Side-chain preferences of a minibinder against a TfoX N-terminal domain-containing protein

The starting design is a helical minibinder of 89 residues, seated against the strands and loops of a TfoX N-terminal domain-containing protein from Actinomycetes.

Target sequence: MTAEHDLLVERVRAALAGRDVREVRMFGGLAFMVGGALAVSVGGDGGLLVRIDPARRDELLARPGARPAAMKYGRLMGEGWVQVGPEGLATDADLRSWLDVGESARPA

Starting binder: SPEEILERAKRRDAIKGLKKALKAAKKEGDKEDARILRRAIRKLKAGEDLKEVVKEVVRNKAKLLRDRGGYAPEDQIRKFFLRAIDIYP

The binder surrounds the target's Phe27, a loop residue, with Asp33, Leu37, Val57, Lys61 and Phe81. Its fourth helix lays Phe80 and Arg83 against the target's strands, while Lys10 and Asp13 on its first helix reach the region around target Lys72 and Tyr73. All structures and binding effects here are computed estimates that experiments would have to confirm. Each variant is built from and compared with the incumbent, the best design so far.

The first variant has leucine in place of Phe80, and it is predicted to be a far tighter binder than the start. Phenylalanine spreads across target Met26, Ala31, Leu38, Ser41 and Leu49, whereas leucine rests only on Met26 and Leu38. Elsewhere, binder Lys20 gains a salt bridge to target Asp45 and binder Ala21 meets target Phe27. Perhaps the smaller hydrophobe lets the whole binder settle better. This becomes the incumbent.

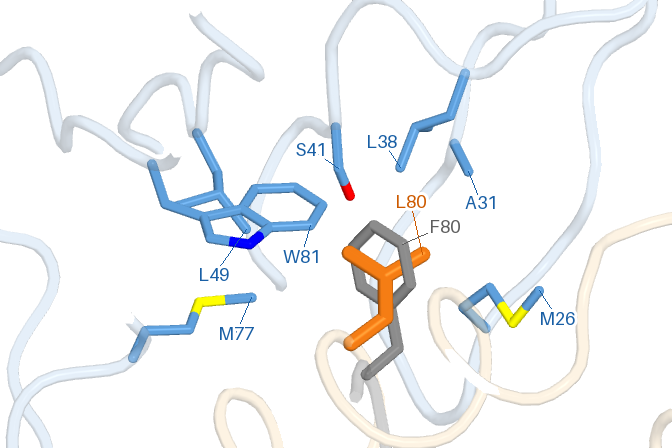
Leucine (new, orange) in place of Phe80 (old, gray), with target residues in blue, including Met26, Leu38 and Trp81. Only one of the repeated predictions is pictured each time, with dashes for its possible hydrogen bonds; the text follows the consensus of the predictions, so the two can differ.

As a result of putting tyrosine in place of Lys61 on the third helix, predicted affinity drops sharply. Both residues lie against target Met26 and Phe27, but only lysine hydrogen-bonds to the backbone of target Arg25. That loss need not be the cause, since a bulky ring may simply fit poorly among the side chains already around Phe27. Lysine stays.

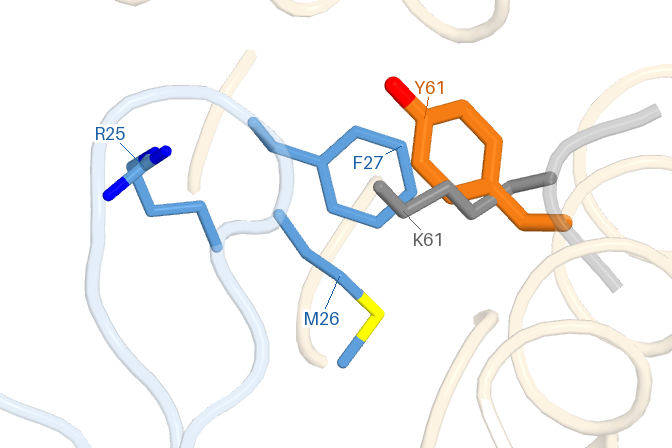
Tyrosine in place of Lys61, beside target Arg25, Met26 and Phe27.

The computed effect of threonine in place of Asp13, isoleucine in place of Lys61 and leucine in place of Phe81 is a large reduction in binding. Threonine gives up the salt bridge to target Lys72 and the hydrogen bond to target Tyr73, whose ring also loses binder Leu6 and Lys10. Isoleucine cannot bond to the target's Arg25 backbone, while leucine still meets target Phe27. No single replacement can be blamed, and none is kept.

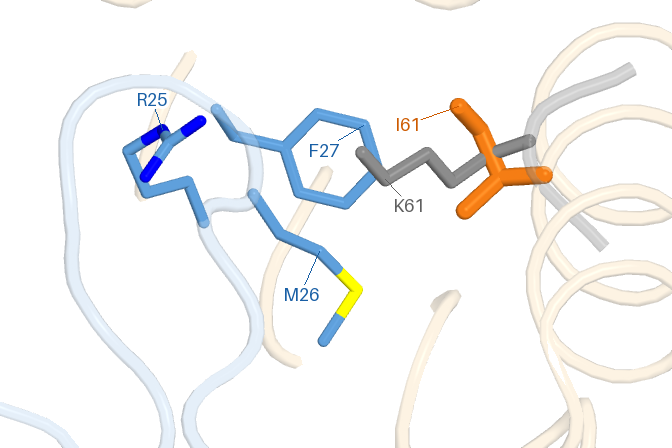
Isoleucine in place of Lys61, with target Arg25, Met26 and Phe27.

Isoleucine in place of Gly70 makes modelled binding stronger. In the loop before the fourth helix, glycine only grazes target Arg22. Isoleucine reaches both Arg22 and Val24 on that strand, plausibly covering nonpolar surface that glycine leaves exposed. The replacement carries forward.

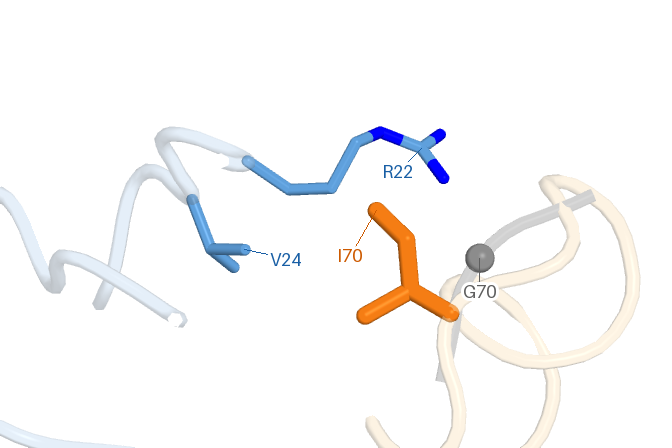
Isoleucine in place of Gly70, next to target Arg22 and Val24.

Next come glutamine in place of Asp33, isoleucine in place of Ala72 and aspartate in place of Lys79, and the resulting binder is predicted to be tighter than the incumbent. Glutamine, on the second helix, largely withdraws from target Phe27. In the loop, alanine hardly reaches target Met33, but isoleucine covers the hydrophobic patch of Val24, Met33 and Leu38. On the fourth helix, aspartate trades lysine's hydrogen bond with the target's Met77 backbone for one with target Trp81. The credit cannot be divided, and all three enter the incumbent.

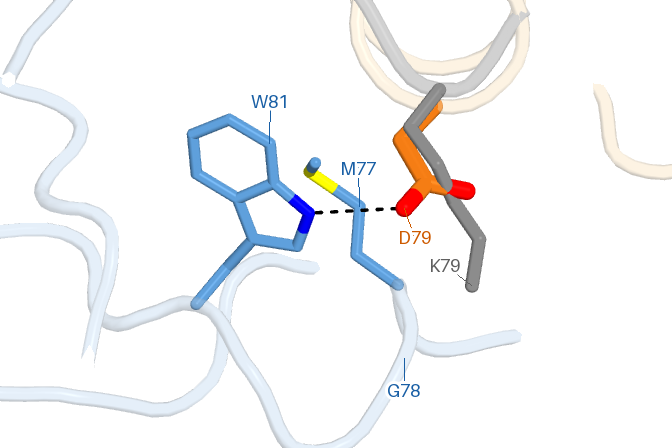
Aspartate in place of Lys79, near target Met77, Gly78 and Trp81.

With serine in place of Leu80, expected affinity decreases steeply. Leucine now lies against target Met26 and Trp81, and serine keeps only Met26. A small polar side chain probably leaves this greasy surface poorly covered, so leucine remains.

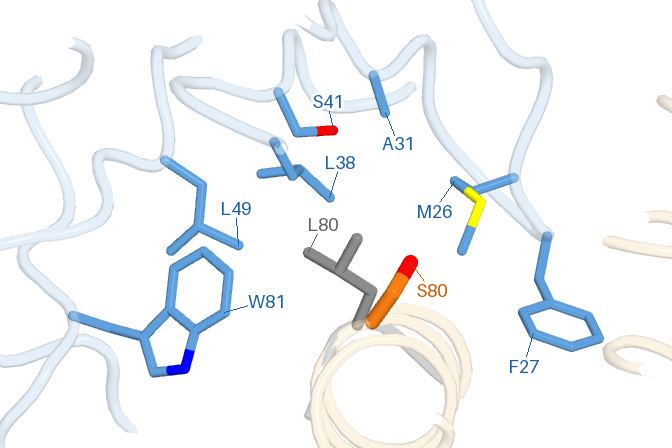
Serine in place of Leu80, among target residues including Met26, Leu38 and Trp81.

The predicted effect of glutamine in place of Arg68, on the third helix, is neutral. A hydrogen bond from this residue's backbone to target Arg22 fades, while binder Gln33 and Leu37 gain contact with target Phe27. These shifts may offset each other or may just matter little. The incumbent stands.

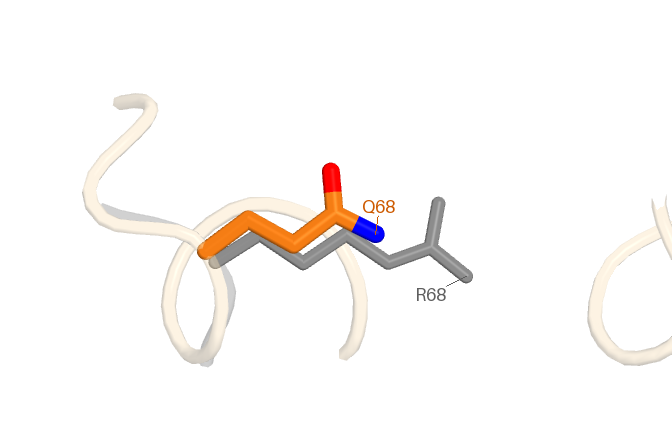
Glutamine in place of Arg68, with no target residue near enough to show.

Histidine in place of both Lys61 and Ile70, with leucine in place of Phe81, makes computed binding essentially no different. Positions 61 and 81 still touch target Phe27, and His70 retains target Arg22 and Val24 but lets go of Met33. The hydrogen bond to the target's Arg25 backbone passes from binder Lys61 to Gln33, which may compensate. These replacements are not adopted.

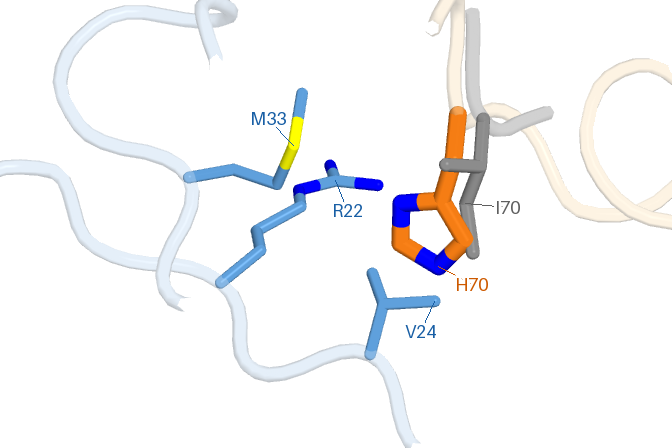
Histidine in place of Ile70, with target Arg22, Val24 and Met33.

Glutamate in place of Lys20 is evaluated next, and the binder is predicted to be about as tight as the incumbent. The charge reversal on the first helix removes the salt bridge to target Asp45 and leaves no lasting contact. That bridge seems to contribute little, as is common for ion pairs near solvent. Lys20 is retained.

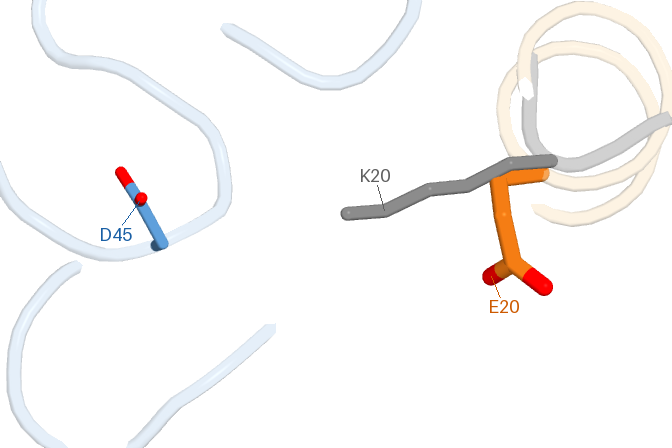
Glutamate in place of Lys20, with target Asp45.

As a result of tyrosine in place of Ala9 and aspartate in place of both Lys10 and Glu28, modelled affinity falls a long way. Position 9 loses its faint touch on target Tyr73, and binder residues 6 and 10 stop leaning on that ring, while Asp28 still meets target Arg25. Binder Asp86 also loses its backbone pairing with target Lys72. A loosened hold around Lys72 and Tyr73 is a plausible cause, and the variant is dropped.

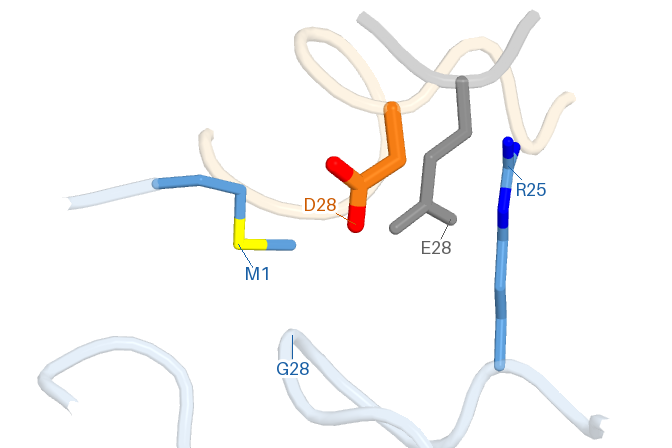
Aspartate in place of Glu28, near target Met1, Arg25 and Gly28.

The effect of lysine in place of Leu80, judged against the incumbent, is a large predicted reduction in binding. Lysine preserves contact with target Met26 and Trp81, adds Leu38 and hydrogen-bonds to Ser41. That bond probably cannot repay the cost of stripping water from a charge in such hydrophobic surroundings. Leucine stays.

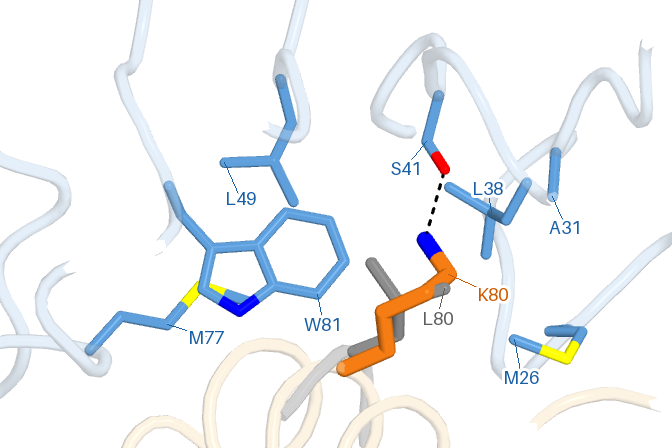
Lysine in place of Leu80, facing target Met26, Leu38, Ser41 and Trp81.

Tryptophan in place of Asp13 makes no real difference to expected binding. The salt bridge to target Lys72 and the hydrogen bond to target Tyr73 disappear, but the indole still lies along Lys72. Its broad nonpolar face may make up for the polar contacts. The incumbent keeps aspartate.

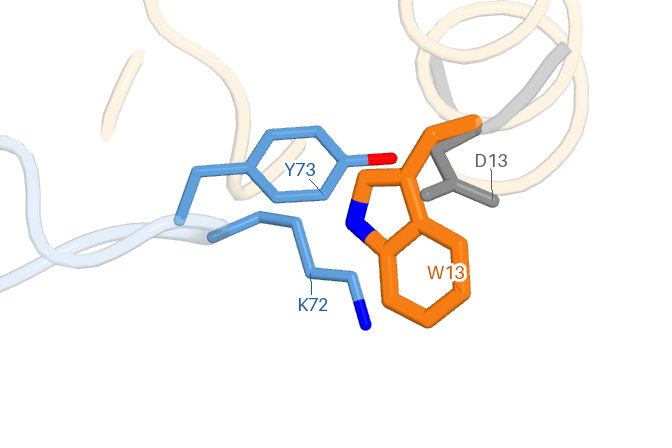
Tryptophan in place of Asp13, beside target Lys72 and Tyr73.

Another variant has isoleucine in place of Lys61, leucine in place of Phe81 and tryptophan in place of Tyr88, and it is computed to bind about as tightly as the incumbent, which stays. Both aliphatic residues touch target Phe27, and binder Gln33 again takes over the bond to the target's Arg25 backbone. In the binder's tail, tryptophan sits on target Met71 and Arg75 as tyrosine does. The earlier setback involving Ile61 and Leu81 may therefore reflect the accompanying Thr13, or the absence of Gln33.

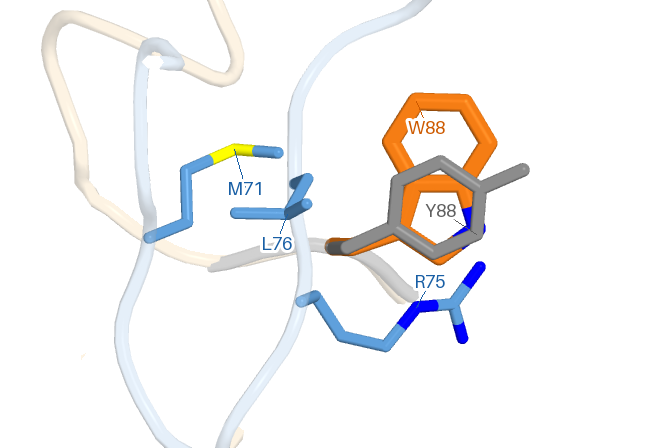
Tryptophan in place of Tyr88, with target Met71, Arg75 and Leu76.

With tyrosine in place of Gln76, predicted affinity holds. Either side chain extends from the fourth helix onto target Arg51 and Trp81. Tyrosine adds a hydrogen bond to Arg51, but binder Arg83 loses one to the target's Ala70 backbone, possibly an even trade. Glutamine remains.

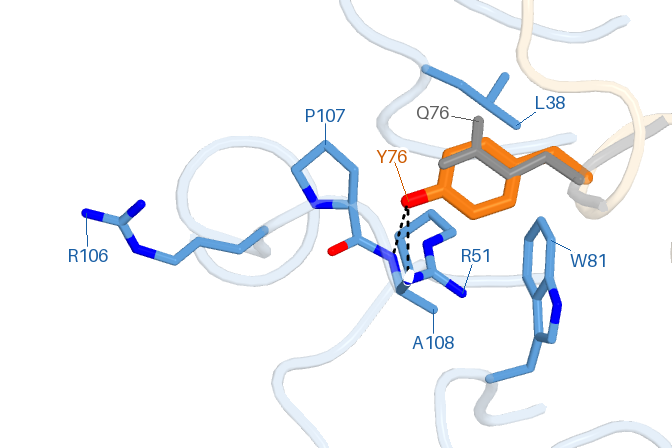
Tyrosine in place of Gln76, near target residues including Arg51 and Trp81.

The modelled effect of alanine in place of Lys10, serine in place of Ala24 and methionine in place of Arg83 is a severe reduction in binding. Alanine scarcely reaches target Tyr73, and position 24 only skims target Gly28 either way. Methionine keeps target Met77 and adds Ala69, but cannot reproduce arginine's hydrogen bonds to the target's Gln83 and Ala70 backbone. Those bonds, the Tyr73 packing or both could account for the loss. The incumbent is unchanged.

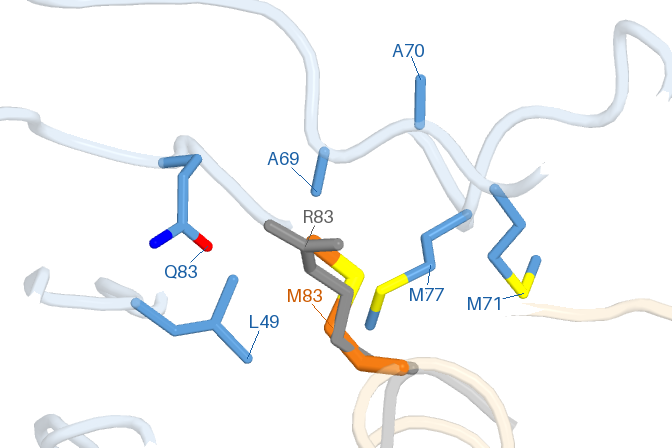
Methionine in place of Arg83, with target Ala69, Ala70, Met77 and Gln83.

Aspartate in place of Glu28, this time alone, leaves predicted binding about the same. The shorter acid still rests on target Arg25 and forms a salt bridge with it. It is not carried forward, but it suggests that the trouble in the earlier combination lies at binder position 9, position 10 or both.

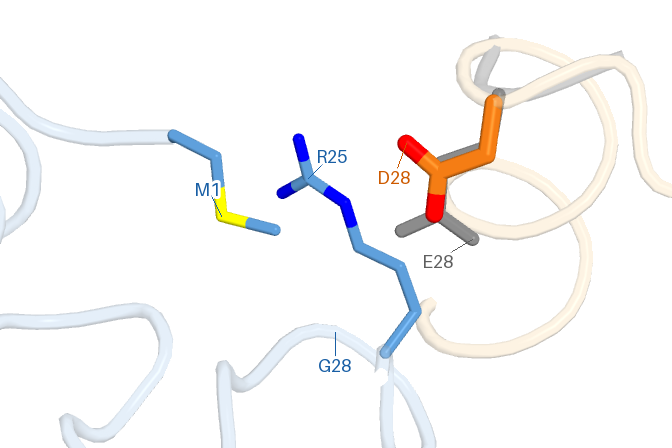
Aspartate in place of Glu28, shown with target Met1, Arg25 and Gly28.

Valine in place of Lys10, tyrosine in place of Arg68 and asparagine in place of Ile87 are evaluated together, and the binder is expected to be looser than the incumbent. Tyrosine maintains the backbone bond to target Arg22. Valine, however, only brushes target Tyr73, and asparagine abandons isoleucine's packing against target Lys72 and Tyr73. Reduced nonpolar cover there is a likely explanation, and the set is discarded.

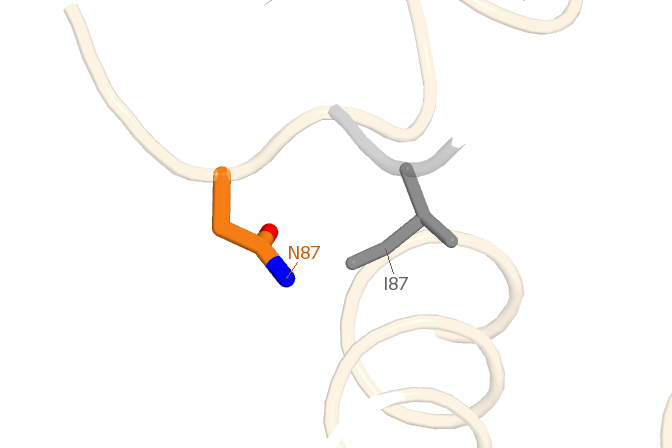
Asparagine in place of Ile87, with the old binder overlaid on the new pose and no target residue close enough to show.

As a result of alanine in place of Arg68, proline in place of Leu82 and phenylalanine in place of Asp86, computed affinity decreases greatly. Alanine loses the backbone bond to target Arg22, a loss tolerated with glutamine. Position 82 has little contact with target Met71 in either form, but proline may distort the fourth helix. Phenylalanine forfeits the hydrogen bonding to the target's Lys72 backbone, and binder Ile87 slips off that lysine too. Helix strain and a loosened tail are both credible causes. None of these is kept.

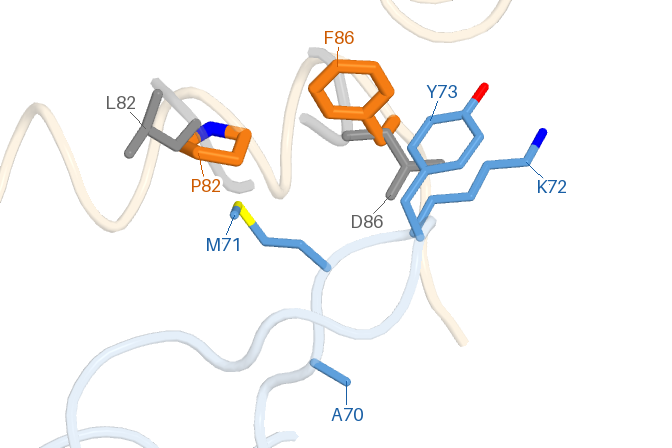
Phenylalanine in place of Asp86 and proline in place of Leu82, with target Ala70, Met71, Lys72 and Tyr73.

The best design overall carries Gln33, Ile70, Ile72, Asp79 and Leu80. Its interface is modelled with confidence, and it is predicted to bind far better than the start.

Final binder: SPEEILERAKRRDAIKGLKKALKAAKKEGDKEQARILRRAIRKLKAGEDLKEVVKEVVRNKAKLLRDRGIYIPEDQIRDLFLRAIDIYP

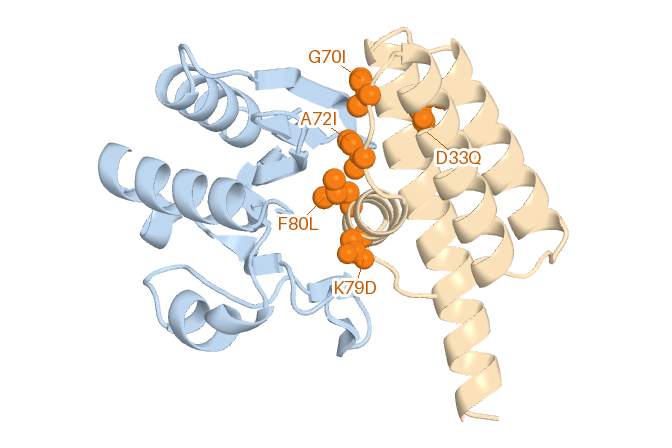
The whole final complex, with the target pale blue, the binder pale orange and side chains that differ from the start as orange spheres.

Against this target, the predictions most clearly favor a medium-sized hydrophobe at binder position 80, facing target Met26 and Trp81, where leucine far outranks phenylalanine, serine and lysine. They also favor nonpolar cover around target Val24 and Met33. Binder Ile70 helps on its own, while Ile72 is supported only in company with Gln33 and Asp79.

Combined replacements suggest preserving the hold of binder Lys10, Asp86 and Ile87 on target Lys72 and Tyr73, along with the hydrogen bonds of binder Arg83. Around target Phe27, binder positions 61 and 81 accept aliphatic side chains, at least with Gln33 present, and positions 13, 20, 28, 68, 76 and 88 show some latitude. The predictions argue against tyrosine at 61, an aromatic, polar or charged residue at 80 and, less certainly, short side chains at 10 or proline within the fourth helix. An extra hydrogen bond or salt bridge alone is not enough reason to expect tighter binding.